User: The target is a DUF3572 domain-containing protein from Alphaproteobacteria.

Target sequence: MNKEQAEIIALQALTYMATHEDILIAYLRLSGIAPEDLKNSAANPATLGSIIDYFLQDEKRLVALCDAENIAPDHLIKARRCLPGGEDIPYTT

Starting binder: SPEYAGMSPAEKRERVRQLDAIIDPQAAGLRELIRLAAEDGENVRGEIVALFQDNLDVVFEKIAVKQ

A model of the two together, with the target as the first chain:
């Protein structure tokens, strides 16, 4: 999985949040992110990573997202690893 | 906002219905743009970001009305 594919998966999670306002409100409260900062999240790979973390941290939330958006749970894990904070880059040359 | 302070419960329900009528097509548009990016490899990230930002403005208004 590459960075572009990982960002697309994170944008699917954002779309789910935008249509499930209780999940959106809970994310903002838990993260402490201002609404304006979330509006810019699609342009910020680190924020996209934190959104994936939000779903990975709760099994019920994860299952609901994956079922609604037809995402394989292992793809969400792989996507997290491609985004800032999910590291495991073995080498750089 | 001052606009919501004077609304009756019935007016609030009607405003929520109107906002949902905007949100639903925005969500459908986002899913189509995401499909184009994921399946067809189209460079539509700018369109996704712009529509997502518009969508969140409407969602936050809906939340404010329902308070």
């Amino acid at each position: 999985m590459n960075k572009e594919q990982a960002e697309i998966i994170a944008l699917q999670a954002l779309t789910y949040m935008a249509t499930h306002e209780d999940i959106l409100i809970a994310y903002l409260r838990l993260s402490g992110i201002a609404p304006e900062d979330l509006k810019n999240s699609a342009a910020n790979p680190a924020t996209l990573g934190s959104i994936i973390d939000y779903f990975l941290q709760d099994e019920k939330r994860l299952v609901a997202l994956c079922d609604a958006e037809n995402i394989a749970p292992d793809h969400l894990i792989k996507a997290r690893r491609c985004l800032p904070g999910g590291e495991d880059i073995p080498y750089t040359t | 906002s001052p606009e919501y302070a004077g609304m009756s419960p019935a007016e609030k329900r009607e405003r929520v219905r109107q906002l949902d009528a905007i949100i639903d097509p925005q969500a459908a548009g986002l899913r189509e743009l995401i499909r184009l990016a994921a399946e067809d490899g189209e460079n539509v990230r700018g369109e996704i970001v712009a529509l997502f930002q518009d969508n969140l403005d409407v969602v936050f208004e809906k939340i404010a009305v329902k308070q």

Model: None of these binders has been made or assayed, so all structures and binding effects are predictions.

User: In the starting binder, our first baseline, Leu56 on helix 2 touches the target's Leu24, Leu38 and Lys39. What does L56E do?

Model: The mutant is expected to be a weaker binder, so the baseline stands. Glu56 still meets Lys39 but loses both leucines, and the binder's Gln53 lets go of Lys39. A charged side chain probably suits this hydrophobic patch poorly.

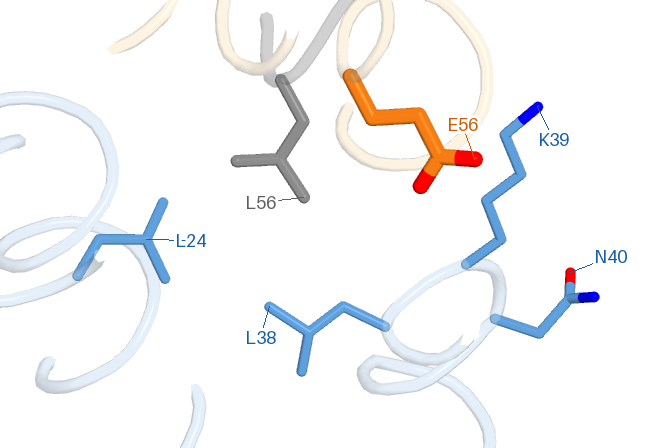
L56E, with the old side chain in gray, the new one in orange, and target residues Leu24, Leu38, Lys39 and Asn40 in blue. In every panel, a dashed line is a polar contact in that particular model; only those that persist from model to model count as bonds in the text.

User: Also on helix 2, Asp57 forms a salt bridge with target Lys39, and Ile63 rests against target Glu21 and Ile25. How does D57W+I63N fare?

Model: It ranks far lower and is dropped. Trp57 lies against the target's Glu36 and Lys39 without the salt bridge, while Asn63 only grazes Ile25. Losing a charge pair and a nonpolar contact together may explain the fall, though their shares cannot be separated.

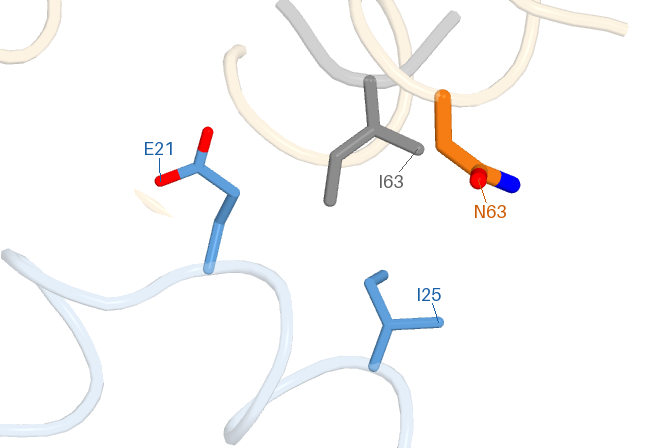
I63N beside target residues Glu21 and Ile25.

User: Arg45 on helix 2 pairs with the target's Glu7. What about R45K?

Model: This mutation is predicted to be beneficial, and the mutant becomes the baseline. Lys45 keeps the salt bridge and settles against target Glu7 and Ile8, while the binder's Val49 reaches target Leu11. The slimmer side chain may fit more easily in this particular background.

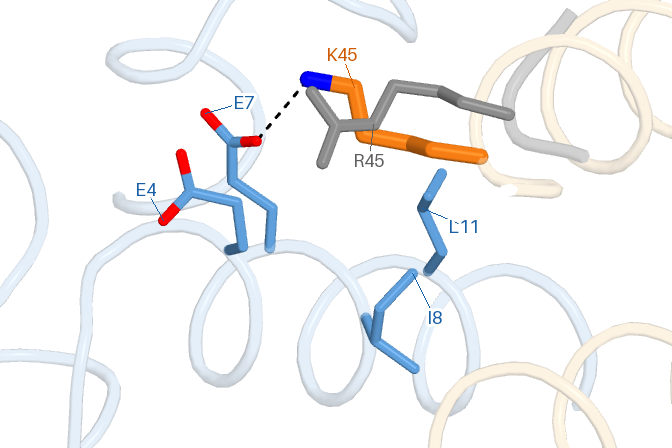
R45K among the target's Glu4, Glu7, Ile8 and Leu11.

User: Ile34 on helix 1 contacts target Gln12, and Ile48 on helix 2 contacts target Leu11. What happens with I34V+I48M?

Model: By the model, this mutant is less likely to bind, and neither mutation is kept. Val34 still touches Gln12, and Met48 reaches target Ile8 as well as Leu11. Other contacts come and go, without clearly explaining the result.

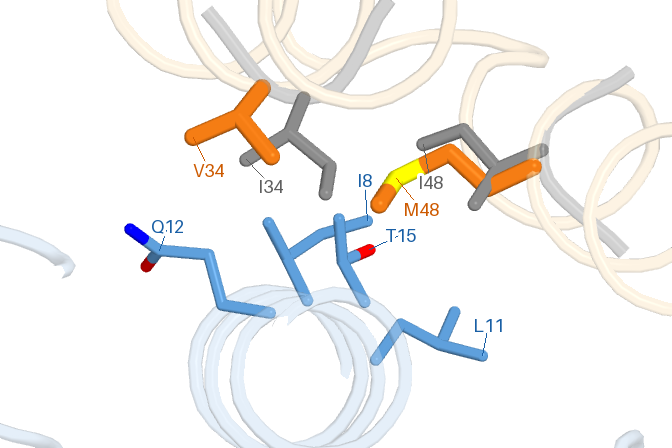
I34V+I48M with target residues Ile8, Leu11, Gln12 and Thr15.

User: Leu30 on helix 1 touches target Thr15. The binder's Asp57 pairs with target Lys39 but also sits near the like-charged Glu36. And L30A+D57V?

Model: The pair is predicted to be neutral, leaving the baseline unchanged. Ala30 and Val57 hardly reach Thr15 and Lys39, respectively. Neither original contact seems essential, although relief from the repulsion with Glu36 might offset the lost salt bridge.

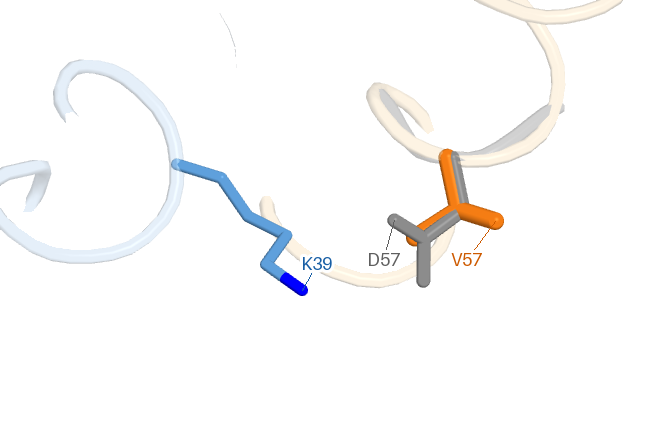
D57V next to the target's Lys39.

User: The binder's Lys45 lies along target Glu7 and Ile8, with a salt bridge to the former. What does K45I give?

Model: The mutant ranks about level, so lysine stays. Ile45 gives up the salt bridge and leans on the target's Glu4 and Ile8. Nonpolar contact can apparently stand in for the charge pair here.

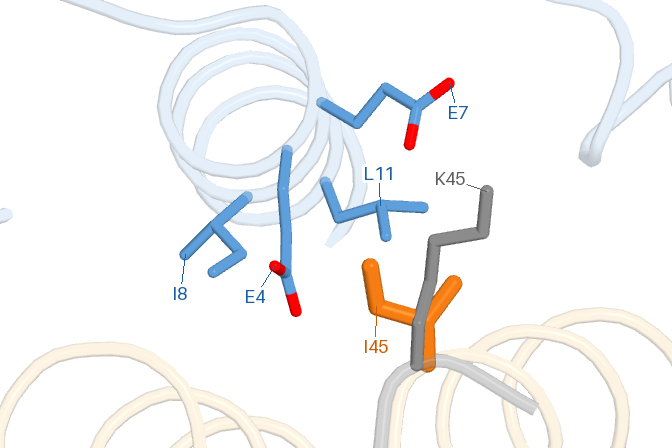
K45I near Glu4, Glu7, Ile8 and Leu11 of the target.

User: Take that same Lys45, along with the binder's Ile63 against target Glu21 and Ile25. How does K45N+I63N compare?

Model: It is expected to be a weaker binder and is set aside. Asn45 touches target Leu11 in place of Glu7 and Ile8, and Asn63 retains only Ile25. Short, polar asparagine probably replaces neither the charge nor the nonpolar surface well. Both mutants containing I63N rank lower, but neither isolates it.

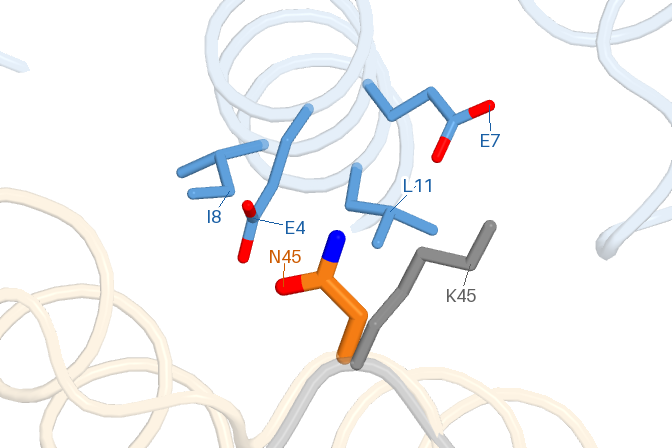
K45N with target residues Glu4, Glu7, Ile8 and Leu11.

User: Ala38 on helix 1 only brushes the target's Ile8. What is the effect of A38L?

Model: The mutant is expected to be a stronger binder and takes over as the baseline. Leu38 spans the target's Gln5, Ile8 and Ile9, and the binder's Ile34 now meets Ile8 too. Leucine likely covers hydrophobic surface on the target helix that alanine is too short to reach.

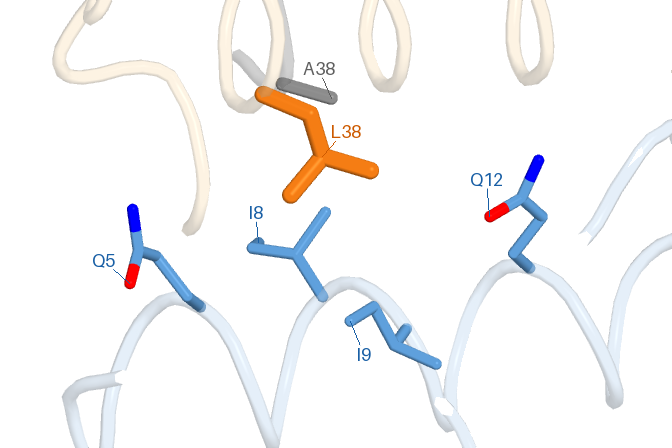
A38L facing the target's Gln5, Ile8, Ile9 and Gln12.

User: Val59 on helix 2 sits against target Ala18. What about V59S?

Model: It is predicted to be neutral and is not carried forward. Ser59 makes a hydrogen bond to the backbone of Ala18, which may compensate for the lost nonpolar contact.

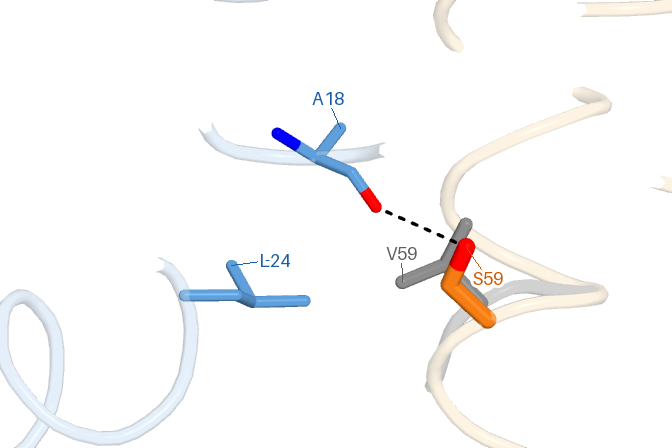
V59S beside target residues Ala18 and Leu24.

User: The binder's Ile34 now touches target Ile8 and Gln12. How does I34W turn out?

Model: This mutation is predicted to be strongly deleterious, so isoleucine remains. Trp34 keeps those partners and adds target Thr15, but the binder's Arg31, Phe52 and Lys62 lose close contact with target Thr15, Leu11 and Glu21, respectively. The bulky ring probably disturbs how both helices sit, even while touching more of the target itself.

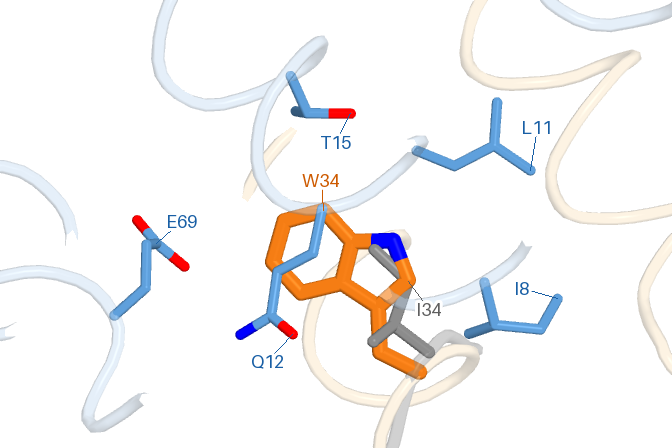
I34W among target residues Ile8, Leu11, Gln12, Thr15 and Glu69.

User: What does I63V do where the binder's Ile63 meets target Glu21 and Ile25?

Model: By the model, the mutant is about as likely to bind, and the baseline holds. Val63 reaches both residues, suggesting that a slightly smaller hydrophobic side chain is enough.

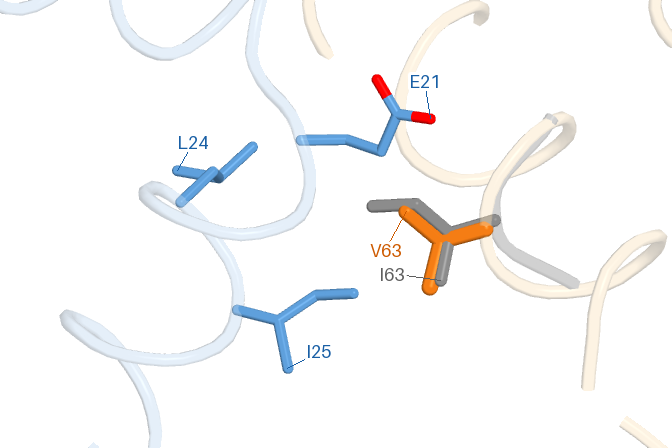
I63V with the target's Glu21, Leu24 and Ile25.

User: On helix 2, Phe52 contacts target Leu11, Leu14 and Thr15, while Gln53 touches target Lys39 and hydrogen-bonds to its backbone. What about F52M+Q53L?

Model: This mutant ranks higher, and both mutations enter the baseline. Met52 rests on Leu14 and Thr15, Leu53 lies against Lys39 without the hydrogen bond, and the binder's Phe60 gains contact with Lys39. Flexible methionine may ease the fit, and leucine may suit the lysine's hydrocarbon stem, but the credit belongs to the pair.

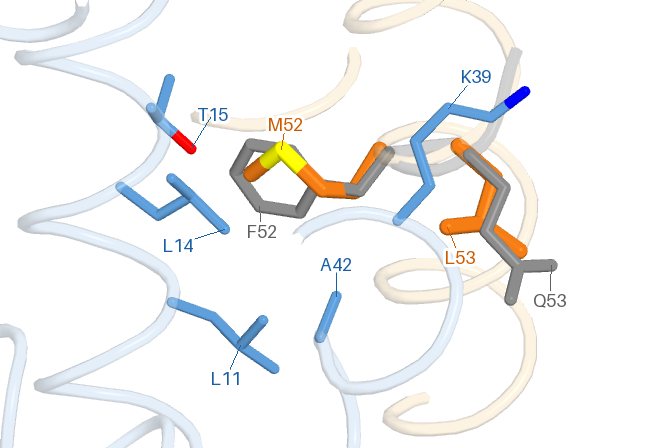
F52M+Q53L with target residues Leu11, Leu14, Thr15, Lys39 and Ala42.

User: The binder's Leu30 still rests on target Thr15. What comes of L30M?

Model: Predicted binding is about the same, so leucine is retained. Met30 also touches Thr15, and with the earlier alanine mutant this suggests a tolerant position.

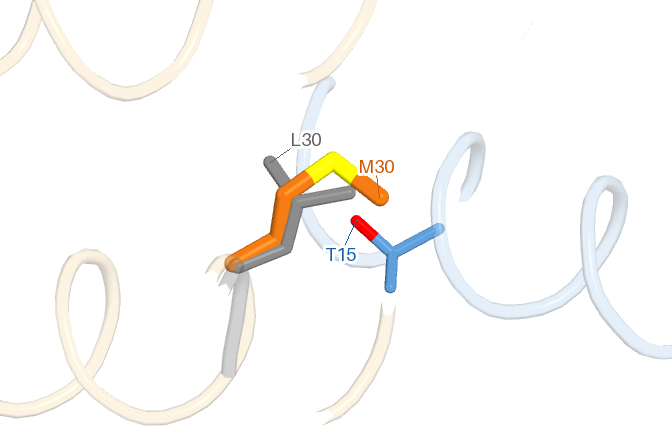
L30M next to Thr15 of the target.

User: And I63L, at the binder's contact with target Glu21 and Ile25?

Model: The mutant ranks alongside the baseline and does not replace it. Leu63 keeps both partners, as valine does, so hydrophobic character probably matters more here than exact branching.

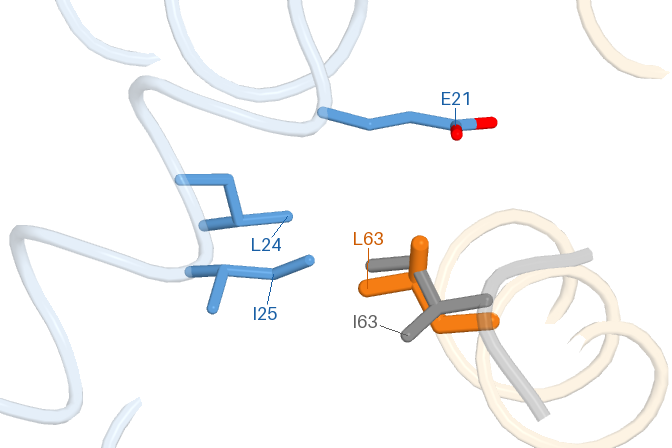
I63L beside target residues Glu21, Leu24 and Ile25.

User: In the current baseline, the binder's Leu56 leans on target Lys39. What happens with L56G?

Model: The mutant is far less likely to bind, by the model, and is discarded. It has no reliably predicted placement on the target, so its contacts cannot be described. Glycine removes the side chain and tends to destabilize helices, and either effect could be responsible.

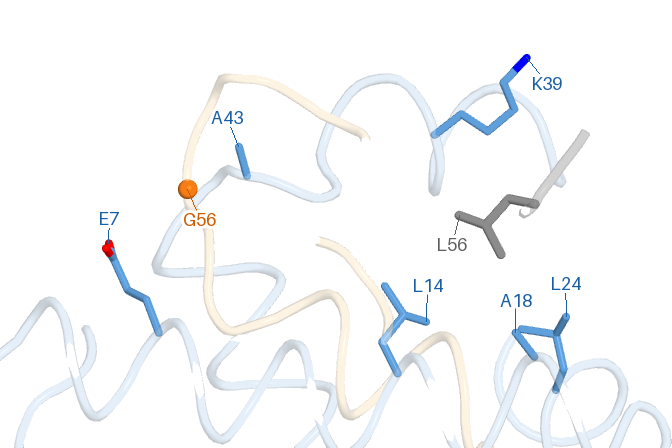
L56G overlaid on the baseline's pose, with target residues including Leu14, Ala18, Leu24 and Lys39.

User: Val49 on helix 2 touches Ala43 in a target loop. How does V49A fare?

Model: The mutation is predicted to be neutral, and valine stays. Ala49 just skims target Ala42. The binder's Met52 picks up target Leu11 and its Leu56 picks up target Leu14 and Leu38, while its Leu53 leaves target Lys39. These shifts may balance out.

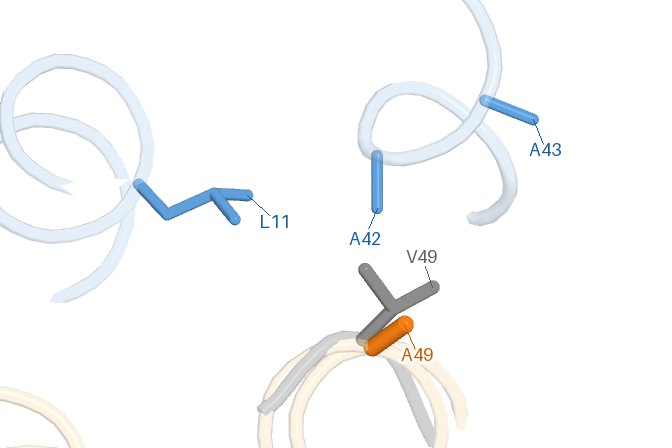
V49A near the target's Leu11, Ala42 and Ala43.

User: Pro25 on helix 1 has no lasting contact with the target, and Lys66 on helix 2 forms a salt bridge with target Glu21. What does P25K+K66E do?

Model: It ranks about the same, and neither mutation is adopted. Lys25 finds no consistent partner either, while Glu66 puts a negative charge near Glu21. The reversal may be tolerated because it lies near the binder's end and the binder's Lys62 still pairs with Glu21.

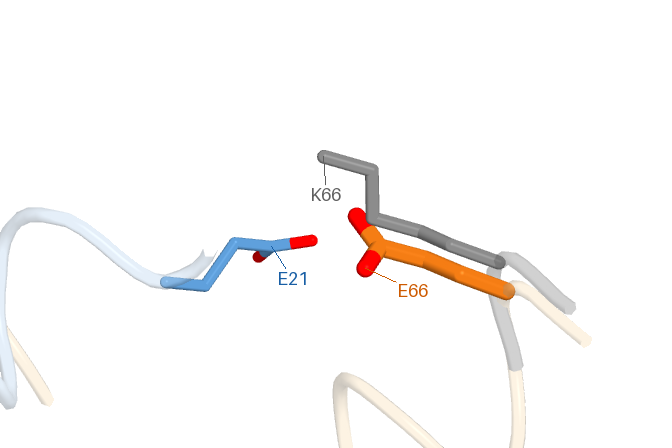
K66E beside target residue Glu21.

User: The binder's Lys45 now touches target Glu7 and keeps its salt bridge there. What about K45R?

Model: The reversion is predicted to be neutral, so the baseline keeps lysine. Arg45 pairs with Glu7, touches target Ile8 and hydrogen-bonds to the backbone of target Ala43. Lysine's earlier advantage therefore seems to depend on the surrounding sequence.

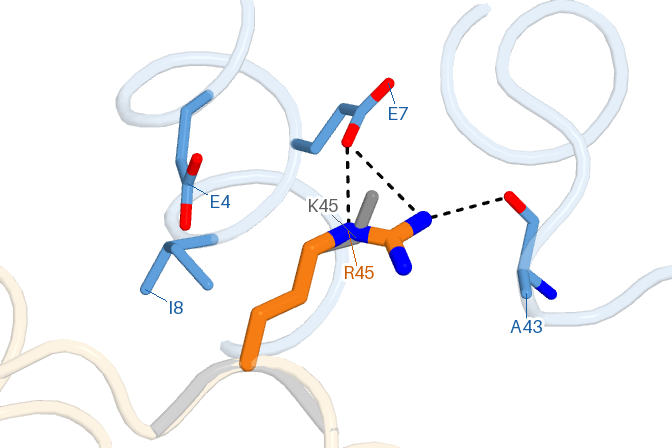
K45R among the target's Glu4, Glu7, Ile8 and Ala43.

User: Lys62 on helix 2 forms a salt bridge with target Glu21. How does K62R compare?

Model: The mutant is expected to bind about equally well and is not taken up. Arg62 makes the same salt bridge, so either positive side chain appears to serve.

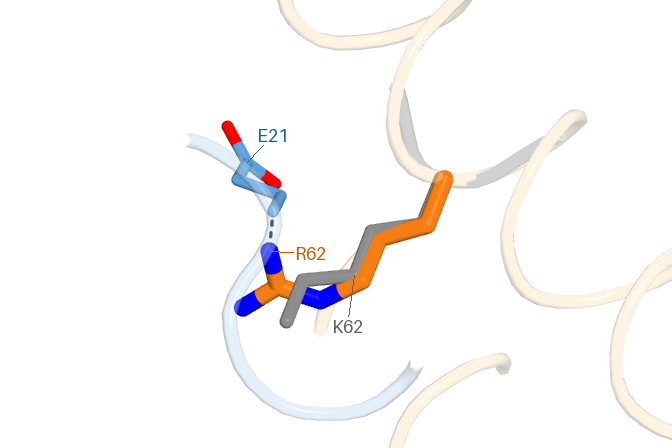
K62R next to the target's Glu21.

User: Which design ranks highest overall?

Model: The mutant carrying A38L+R45K+F52M+Q53L does, and it is expected to be a much stronger binder than the start, with a confidently predicted interface.

Final binder: SPEYAGMSPAEKRERVRQLDAIIDPQAAGLRELIRLALEDGENVKGEIVALMLDNLDVVFEKIAVKQ

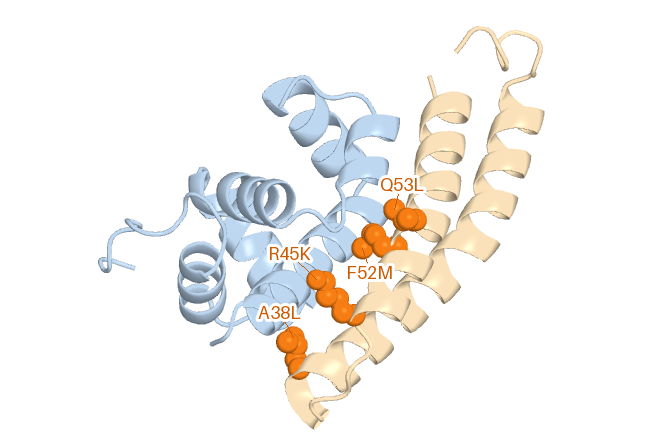
The whole final complex, with the target in pale blue, the binder in pale orange, and side chains that differ from the start as orange spheres.

User: What does this target want from a binder?

Model: The predictions favor two helices presenting a largely hydrophobic face, bordered by charged residues. On binder helix 1, they favor leucine at 38, long enough to cover target Gln5, Ile8 and Ile9, and isoleucine at 34 against target Ile8 and Gln12. The binder's Arg31 adds a salt bridge to target Glu69, though no mutant probes it.

On helix 2, the favored face sets Ile48 against target Ile8 and Leu11, Met52 against target Leu14 and Thr15, and Leu53 and Leu56 against target Lys39. The binder's Phe60, never varied, covers target Leu24, Leu28, Pro35 and Lys39. At 63, isoleucine, valine and leucine all suit target Glu21 and Ile25.

The charge pairs look more flexible. Binder position 45 accepts lysine, isoleucine or, in the later background, arginine, and 62 takes either lysine or arginine. Some mutants give up the salt bridge at 57 or 66 at no predicted cost, and positions 30, 49 and 59 also tolerate change.

The predictions most strongly disfavor tryptophan at 34 and glycine at 56, and they also argue against glutamate at 56. D57W+I63N, K45N+I63N and I34V+I48M are best avoided as combinations, the first especially.